The target is a phosphatase of the TIGR01244 family, from Oceanospirillales, and the sequence shown may be one domain of a longer protein. Phosphatases remove phosphate groups from other molecules.

Target: MKYQALSPRYAVAPQIEPQDVTTIKSDGFSIVICNRPDGEVDGQPSADSIRAACEEAGLTFEFCPMTGPNADPADVARLRELLQGESKIFAYCRTGNRSSVFYQLAQE

The site combines helix residues (Arg80 to Gln84, Asn97 to Leu105), a strand (Gln4, Leu6, Ser7) and loops (Pro8, Arg9, Thr67 to Asn70, Gly85, Glu86, Arg94, Thr95, Gln107, Glu108). Its chemistry is mixed: greasy patches at Leu6, Pro8, Pro69 and Val101, positive charge at Arg9, Arg80, Arg94 and Arg98, and negative charge at Glu86 and Glu108.

The binder is an antibody Fv with a heavy and a light chain, each numbered sequentially from its first residue.

Starting design: VH: QVQLVQSGSELKKPGASVKVSCKASGYTFTSGQMHWVRQAPGQGLEWMGWINTRTGEPTYADDFKGRFVFSLDTSVSTAYLQISSLKAEDTAVYYCARISNRTLTFAYWGQGTLVTVSS VL: DIVMTQSPLSLPVTPGEPASISCKSSQSDSGDFSGVSLLAWYLQKPGQSPQLLIYWASSRFSGVPDRFSGSGSGTDFTLKISRVEAEDVGVYYCKQGVLFTAFGQGTKLEIK

A model of the two together, with the target as the first chain:
């Protein structure tokens, strides 16, 4: 599973599978963010399936779906709050691009 | 009024080092990133990478992993580009640039710094 | 890595005539942004820094004349100038991406 760090505590990735969560945990991440709405393509793992895997592994899961280059202001404010802490954050969408924009929007 | 003001032109010999500065004003410096863009004489724009202005962590484009180092001094809201072991092919104008969230692209540019490497 | 390919690389134009510049991206980003592409166009006039003309493929930046228009989606984008003026001389660049980004090679627009 490949991901790209944008900072020491924020990484972005394409779509993950529930079984990837154990690797995410072992790499030191404690928060997983989904920026992908459910149902974009057939066979897409649901956010709830990833949430369930995260909960079983003891990771926090945040659902912050984005359909365009904008995000819900409440979700951006939540990311800003998380970035002030010390937890490592793993954000994913289809390709990682929305998760990268999400990080940029939190940089005010 | 976001402004990026760069240091003046530099004339260097091969093997020397140079440090270009980019002083930012009109926004919170530590809440973003600073990008660097190179333009060799008569050539196009080349994205070099960026530095996270909160953490100091740089990200380099592949062609710029090596002799190019991004750094910061947050106390004076300034980003730096340092080039070591200068070669003639490093002769270029170096721009700093910042993304605006409204456009998600480089809405703000420094005026450029010409670095000339000549015997 | 994103590769942006512009054509033509040199564009001599008679004043008052239209001009068109093509930009092709190696990777579409429109499937990630609900059909919006984070594609930008810049003009670098002689001796100046680049200036933003178009963002999100088709949105004009503040102060840009309406003779400039951008279009396209997926991997294929076009900048059009409906009537070229002398002040439009310079090099036009396309760019895709936000934190990981690439410029096209540039198109030099000249008055002939």
């Amino acid at each position: 599973m490949k991901y790209q760090a944008l900072s020491p505590r924020y990484a972005v990735a394409p779509q993950i599978e529930p079984q990837d969560v154990t690797t995410i945990k072992s790499d030191g991440f404690s928060i997983v963010i989904c920026n992908r709405p459910d149902g974009e393509v057939d066979g897409q793992p649901s956010a709830d399936s990833i949430r369930a895997a995260c909960e079983e592994a003891g990771l926090t899961f945040e659902f912050c779906p984005m359909t365009g280059p904008n995000a819900d202001p409440a979700d951006v404010a939540r990311l800003r709050e998380l970035l002030q802490g010390e937890s490592k954050i793993f954000a994913y969408c289809r390709t990682g691009n929305r998760s990268s924009v999400f990080y940029q929007l939190a940089q005010e | 009024q976001v402004q990026l003001v760069q240091s003046g032109s530099e004339l260097k010999k091969p093997g020397a080092s140079v440090k270009v500065s980019c002083k930012a004003s009109g926004y919170t410096f530590t809440s973003g990133q600073m990008h660097w863009v190179r333009q060799a004489p008569g050539q196009g724009l080349e994205w070099m990478g960026w530095i996270n202005t909160r953490t100091g962590e740089p990200t380099y484009a592949d062609d710029f992993k090596g002799r190019f180092v991004f750094s910061l001094d947050t106390s004076v809201s300034t980003a730096y580009l340092q080039i070591s072991s200068l070669k003639a092919e490093d002769t270029a104008v170096y721009y700093c640039a910042r993304i605006s969230n409204r456009t998600l692209t480089f809405a703000y540019w420094g005026q450029g710094t010409l670095v000339t490497v000549s015997s | 890595d994103i590769v942006m390919t512009q054509s033509p690389l040199s564009l001599p134009v008679t004043p008052g005539e239209p001009a068109s510049i093509s930009c092709k991206s190696s990777q579409s980003d429109s499937g990630d942004f609900s059909g919006v592409s984070l594609l930008a166009w810049y003009l670098q006039k002689p001796g100046q820094s680049p200036q933003l003309l178009i963002y999100w493929a088709s949105s004009r930046f503040s102060g840009v004349p309406d003779r400039f228009s951008g279009s396209g989606s997926g991997t294929d984008f076009t900048l059009k100038i409906s009537r070229v003026e002398a002040e439009d001389v310079g090099v036009y660049y396309c760019k895709q991406g936000v934190l990981f980004t690439a410029f096209g090679q540039g198109t030099k627009l000249e008055i002939k």

Structures and binding effects alike are computed by a model, not measured, so whether any of these designs binds is unknown.

In the starting model, light Phe33 in CDR-L1 lies against target Gly68, Pro69, Asn97, Arg98 and Val101. Its neighbor, light Asp32, forms a salt bridge with target Arg94 and hydrogen bonds with target Thr95 and Asn97. Light Val36, Leu38 and Trp56 cover target Pro69, while light Phe100 covers target Gln4 and Leu6. On the heavy chain, Trp50 meets target Leu6, Asn52 hydrogen-bonds to target Tyr103, Asn101 bonds around target Gln104 and Leu105, and Leu104 rests on target Val101.

## Candidate 1: heavy Gln33→Ile

The mutation heavy Gln33→Ile, in CDR-H1, brings a large predicted gain, and the candidate becomes the running best. Gln33 only grazes target Gln104 and Gln107, whereas Ile33 sits firmly against target Tyr103 and Gln107. A plausible reason is that a greasy side chain suits the face of a tyrosine better than a polar one that finds no hydrogen bond. Nearby contacts are traded: heavy Asn101 gains a backbone hydrogen bond to target Glu108, and light Leu99 now touches target Gln104, while heavy Ser31 and Thr55 lose their contacts with target Glu108 and Pro8.

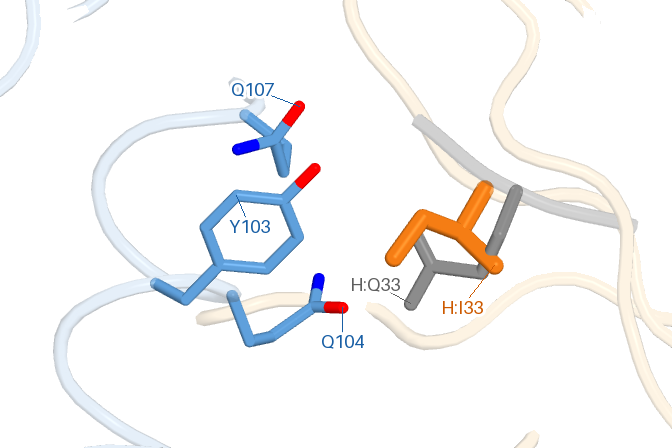
Heavy Gln33→Ile beside target Tyr103, Gln104 and Gln107, with the old side chain in gray, the new one in orange and the target's residues in blue. Dashes in these pictures mark polar contacts in a single prediction; the text goes by what most predictions agree on, which may be fewer bonds.

## Candidate 2: heavy Ser31→Tyr + light Phe33→Thr

Heavy Ser31→Tyr + light Phe33→Thr gives a large predicted loss, so the running best stands. Heavy Tyr31, in CDR-H1, makes no more of target Gln107 and Glu108 than the serine does. Light Thr33 keeps only target Gly68 of the five residues Phe33 covers. Light Asp32 rearranges, gaining a salt bridge with target Arg98. The loss of aromatic surface probably outweighs that, though the pair is not tested separately.

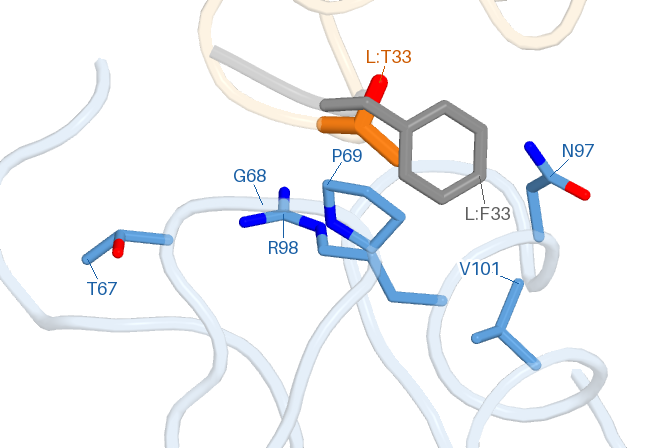
Light Phe33→Thr among target Thr67, Gly68, Pro69, Asn97, Arg98 and Val101.

## Candidate 3: heavy Ile33→Val + heavy Ser100→Thr + light Phe33→Leu + light Leu38→Lys

For heavy Ile33→Val + heavy Ser100→Thr + light Phe33→Leu + light Leu38→Lys, the model predicts a large loss, and the running best is unchanged. It also cannot place this candidate reliably, so the new contacts are unknown. In the running best, heavy Ile33 covers target Tyr103 and Gln107, heavy Ser100 in CDR-H3 lies at the edge of target Glu108, and light Phe33 and Leu38 both touch target Pro69. Putting a charged lysine against a proline may be part of the problem, but four mutations arrive together and none can be singled out.

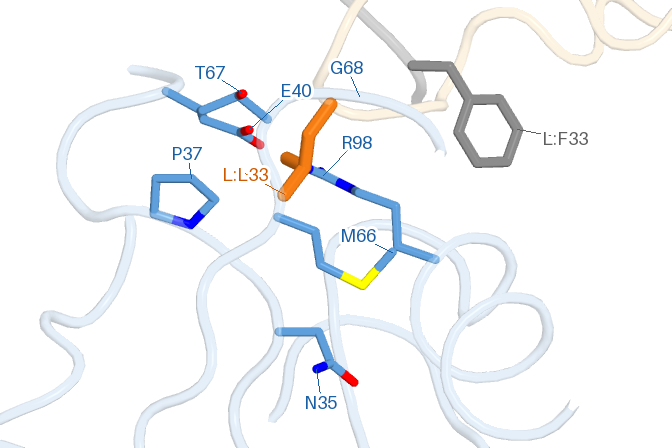
Light Phe33→Leu, laid onto the earlier design's pose, with target Asn35, Pro37, Glu40, Met66, Thr67, Gly68 and Arg98.

## Candidate 4: heavy Gly32→Leu + heavy Leu104→Tyr

Heavy Gly32→Leu + heavy Leu104→Tyr meets a large predicted loss and is set aside. Gly32, in CDR-H1, sits lightly beside target Gln107, and Leu104, in CDR-H3, rests on target Val101. Both replacements are bulkier, which may be more than these spots can hold. The model settles on no dependable arrangement, so this stays a guess, and the two effects cannot be separated.

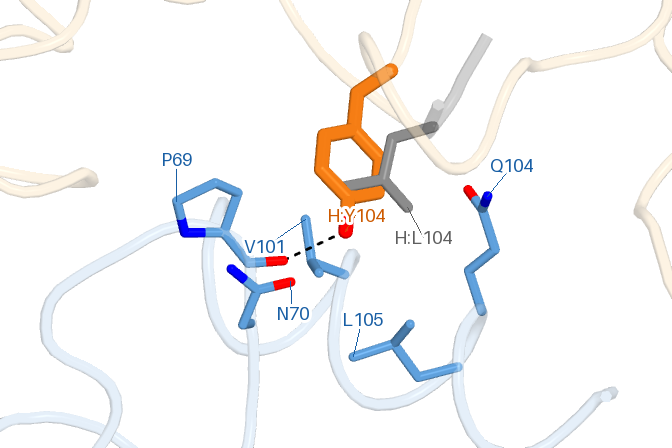
Heavy Leu104→Tyr near target Pro69, Asn70, Val101, Gln104 and Leu105.

## Candidate 5: heavy Gly32→Ser

Heavy Gly32→Ser, made alone, produces a plain predicted loss, and the running best remains in place. The glycine grazes target Gln107; the serine grazes target Gln107 and Glu108. On paper that is a little more contact, not less, so the contacts do not explain the result.

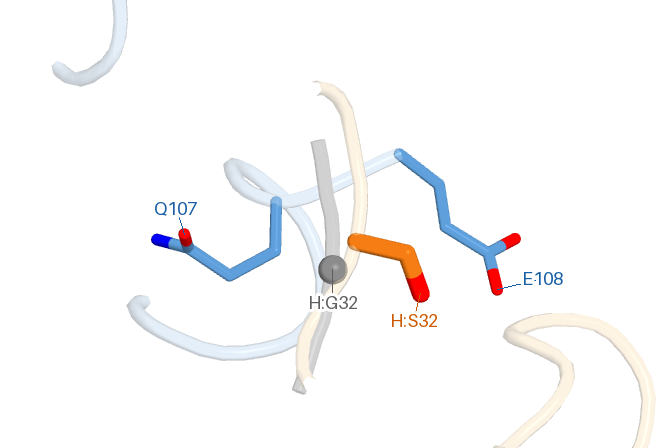
Heavy Gly32→Ser beside target Gln107 and Glu108.

## Candidate 6: heavy Arg54→Lys + light Phe33→Glu

Heavy Arg54→Lys + light Phe33→Glu results in a large predicted loss, and neither mutation is kept. Light Glu33 does find an opposite charge, forming a salt bridge with target Arg94, but it gives up all five of the phenylalanine's contacts. Heavy Lys54, in CDR-H2, touches target Pro8 and lies near the equally positive target Arg9. The binder also settles differently on the target: heavy Ile33 leaves target Gln107, and light Asp32 loses its hydrogen bond to target Thr95. One new salt bridge apparently does not repay what is lost.

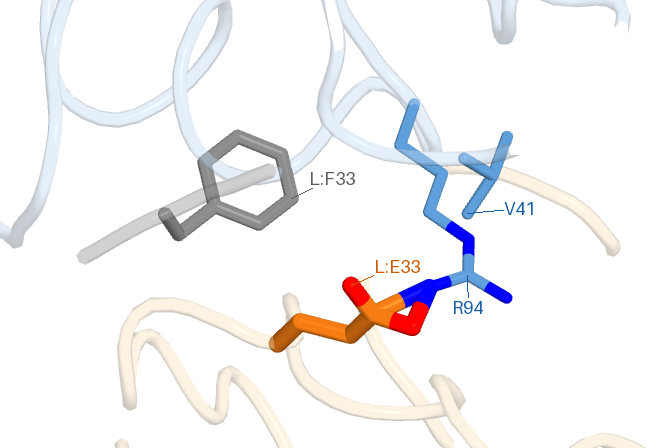
Light Phe33→Glu with target Val41 and Arg94, the old binder laid onto the new pose.

## Candidate 7: heavy Ser31→Asp + heavy Asn101→Arg + light Ser34→Pro + light Phe100→Asp

Heavy Ser31→Asp + heavy Asn101→Arg + light Ser34→Pro + light Phe100→Asp yields a large predicted loss, leaving the running best as it was. Three of the four replaced residues hold clear contacts. Heavy Asn101 hydrogen-bonds to target Gln104, Leu105 and Glu108; light Ser34 pairs backbone to backbone with target Thr67; light Phe100, in CDR-L3, covers target Gln4 and Leu6. No trustworthy model of the new interface emerges. An aspartate is a poor match for greasy Leu6, but the blame cannot be divided among four mutations.

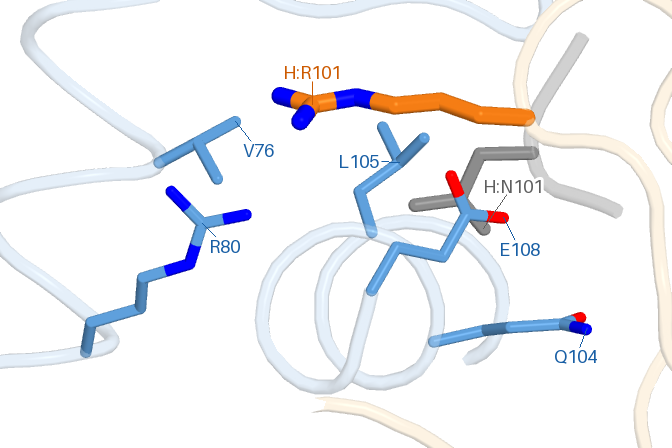
Heavy Asn101→Arg with target Val76, Arg80, Gln104, Leu105 and Glu108.

## Candidate 8: heavy Glu57→Asp

With heavy Glu57→Asp, in CDR-H2, there is no real predicted gain or loss, and the running best is retained. Both side chains rest against target Pro8. They carry the same charge and differ only slightly in length, which probably accounts for the match.

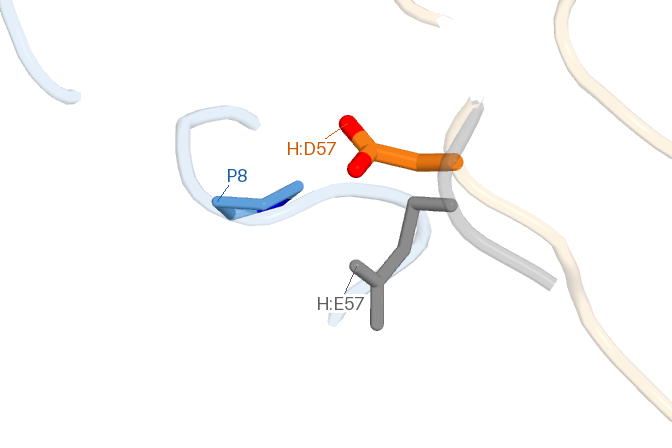
Heavy Glu57→Asp against target Pro8.

## Candidate 9: light Gly31→Glu + light Ser34→Asp

Light Gly31→Glu + light Ser34→Asp, both in CDR-L1, earns a plain predicted gain and becomes the running best. The contacts hardly account for it. Glu31, like the glycine before it, only skims target Arg94. Asp34 keeps the backbone pairing with target Thr67 but drops the serine side chain's hydrogen bond to that residue's backbone. Negative charge close to target Arg94 may help, but the two mutations are never tested apart.

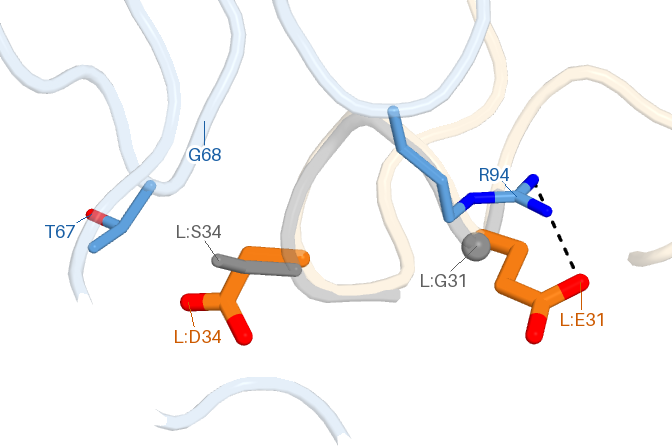
Light Gly31→Glu and light Ser34→Asp near target Thr67, Gly68 and Arg94.

## Candidate 10: heavy Asn52→Glu + heavy Arg102→Ser

Heavy Asn52→Glu + heavy Arg102→Ser leaves predicted binding about level, and the running best is not replaced. Glu52, in CDR-H2, preserves the hydrogen bond to target Tyr103 that Asn52 makes. Position 102, in CDR-H3, has no steady contact with the target before or after. With so little altered at the interface, a level result is unsurprising.

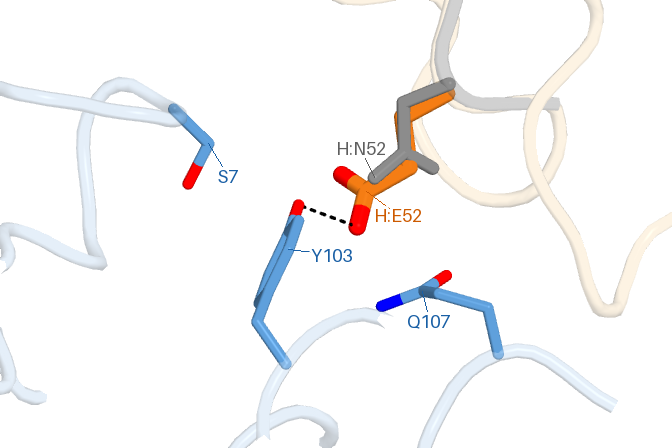
Heavy Asn52→Glu with target Ser7, Tyr103 and Gln107.

## Candidate 11: heavy Ser31→Thr + heavy Ile33→Asn + heavy Asn52→Asp + light Phe33→Gln

Heavy Ser31→Thr + heavy Ile33→Asn + heavy Asn52→Asp + light Phe33→Gln carries a large predicted loss, and the running best holds. Heavy Thr31 changes little, and heavy Asp52 keeps its hydrogen bond to target Tyr103. The visible damage is at the two positions numbered 33. Heavy Asn33 merely brushes target Tyr103 and Gln107, and light Gln33 merely brushes target Gly68 and Arg98. The binder moves, and light Asp34 loses its backbone pairing with target Thr67. Swapping greasy side chains for polar ones is the likeliest cause, though not an isolated one.

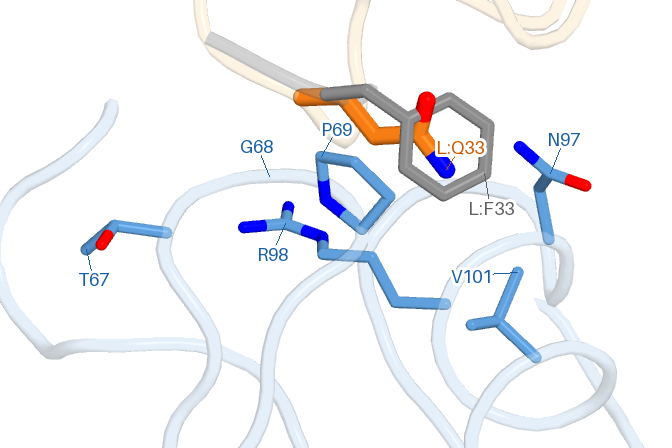
Light Phe33→Gln among target Thr67, Gly68, Pro69, Asn97, Arg98 and Val101.

## Candidate 12: heavy Ser31→Asp + heavy Arg98→Thr + light Phe33→Ile + light Leu38→Phe

The set heavy Ser31→Asp + heavy Arg98→Thr + light Phe33→Ile + light Leu38→Phe suffers a large predicted loss and is dropped. Heavy Arg98, in CDR-H3, uses its side chain to hydrogen-bond to the backbone of target Glu108, and heavy Asp31 would bring negative charge toward that same glutamate. This may contribute, but the interface cannot be modelled with confidence and the four effects remain entangled.

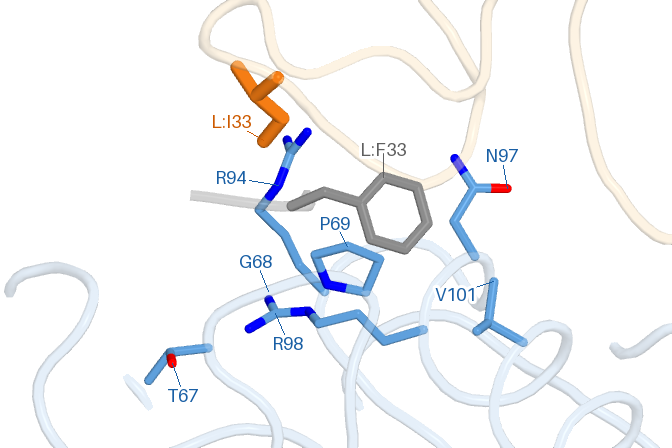
Light Phe33→Ile, laid onto the earlier design's pose, with target Thr67, Gly68, Pro69, Arg94, Asn97, Arg98 and Val101.

## Candidate 13: heavy Ser31→Arg

Heavy Ser31→Arg on its own makes no clear predicted difference, so the running best continues unchanged. The serine grazes target Gln107 and Glu108. The arginine comes near target Arg80, which is also positive, and forms no salt bridge with target Glu108. Repulsion from Arg80 may cancel whatever the longer side chain offers.

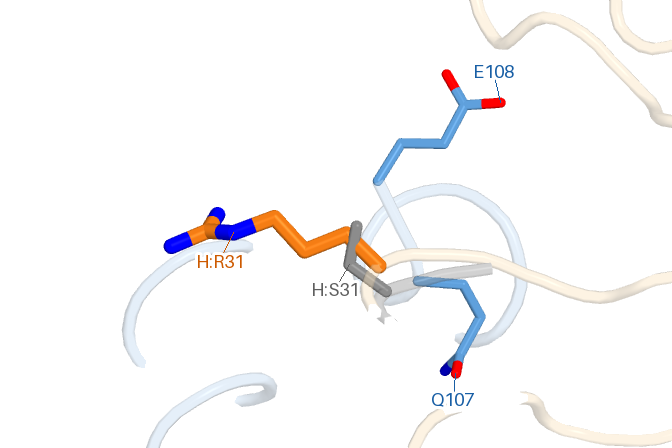
Heavy Ser31→Arg near target Gln107 and Glu108.

## Candidate 14: heavy Gly32→Arg + light Asp32→Asn

Heavy Gly32→Arg + light Asp32→Asn incurs a large predicted loss, and the running best survives. Light Asn32 still bonds with target Thr95 and Arg98, but without a negative charge it cannot keep the salt bridge with target Arg94. Heavy Arg32 touches target Glu108, while the glycine's backbone pairing with target Gln107 disappears. The binder shifts as well, and light Val98 leaves target Gln104. The missing salt bridge is a reasonable suspect, but the heavy-chain mutation may share the cost.

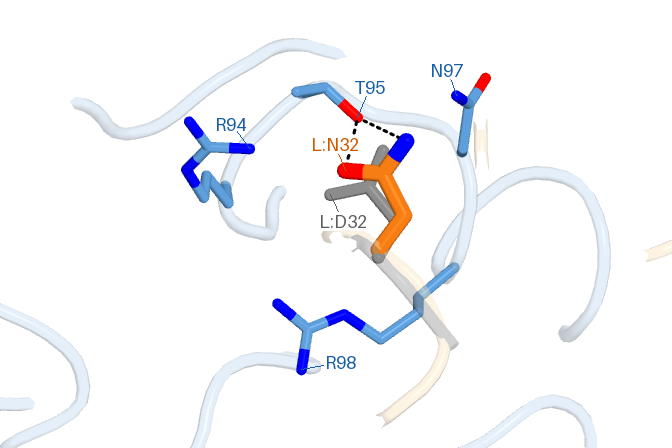
Light Asp32→Asn with target Arg94, Thr95, Asn97 and Arg98.

## Candidate 15: heavy Ser31→Arg + heavy Gly32→Ser + heavy Asn52→Glu + heavy Thr55→Asp

Heavy Ser31→Arg + heavy Gly32→Ser + heavy Asn52→Glu + heavy Thr55→Asp achieves a plain predicted gain and becomes the running best. Arg31 now forms a salt bridge with target Glu108, along with a backbone pairing. Asp55, in CDR-H2, forms a salt bridge with target Arg9 and touches target Pro8, where Thr55 has no steady contact. Glu52 exchanges its hydrogen bond to target Tyr103 for contact with target Ser7, and Ser32 gives up the glycine's backbone pairing with target Gln107. Nearby, heavy Thr28 reaches target Glu108, and heavy Arg54 reaches target Arg9 and the backbone of target Gln84. The two new pairs of opposite charges probably help, though the four mutations are scored only as a set.

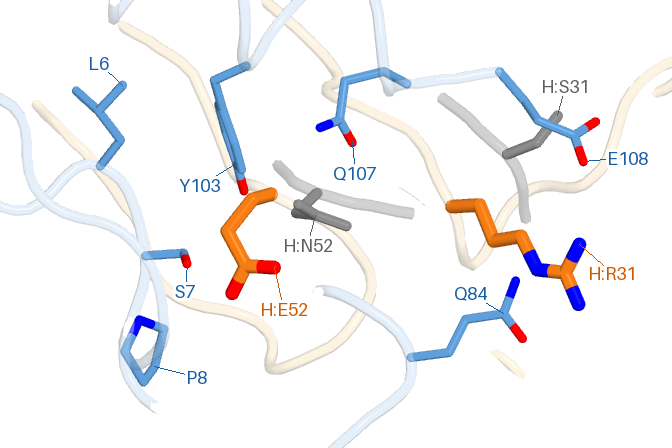
Heavy Ser31→Arg and heavy Asn52→Glu with target Leu6, Ser7, Pro8, Gln84, Tyr103, Gln107 and Glu108.

## The final design

The last candidate is the best overall, with a large predicted gain over the starting design and a confidently modelled interface. It carries heavy Arg31, Ser32, Ile33, Glu52 and Asp55, and light Glu31 and Asp34.

Final design: VH: QVQLVQSGSELKKPGASVKVSCKASGYTFTRSIMHWVRQAPGQGLEWMGWIETRDGEPTYADDFKGRFVFSLDTSVSTAYLQISSLKAEDTAVYYCARISNRTLTFAYWGQGTLVTVSS VL: DIVMTQSPLSLPVTPGEPASISCKSSQSDSEDFDGVSLLAWYLQKPGQSPQLLIYWASSRFSGVPDRFSGSGSGTDFTLKISRVEAEDVGVYYCKQGVLFTAFGQGTKLEIK

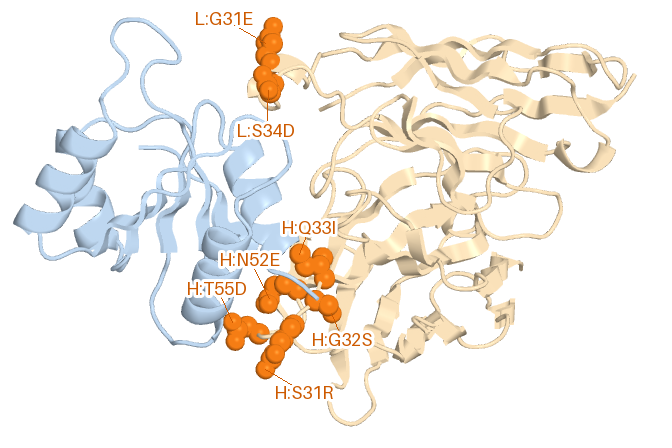
The whole final complex, with the target in pale blue, the binder in pale orange and the side chains that differ from the start as orange spheres.

## What this target wants from a binder

The predictions favor an aromatic side chain at light 33, over target Pro69 and its neighbors. Thr, Leu, Glu, Gln and Ile all appear there in candidates with large predicted losses, though always alongside other mutations. At heavy 33 they favor greasy isoleucine against target Tyr103, the clearest single-mutation lesson here. Asparagine and valine at that position occur only in losing sets.

Charge should match its surroundings. Light Asp32 is best kept acidic for target Arg94. An acid at heavy 55 suits target Arg9, and an arginine at heavy 31 suits target Glu108, but that arginine shows no benefit alone, so its value seems to depend on its neighbors. Heavy 57 accepts either acid.

Heavy 32 calls for caution: serine is unfavorable alone yet present in the final design, while leucine and arginine appear only in losing pairs. It also seems prudent to keep heavy Arg98, Asn101 and Leu104, and light Leu38 and Phe100, since every candidate that changes them is predicted to lose, even if none is tested singly. Above all, the predictions advise against trading the greasy contacts at the two positions 33 for polar or charged side chains, even when a new salt bridge comes in return.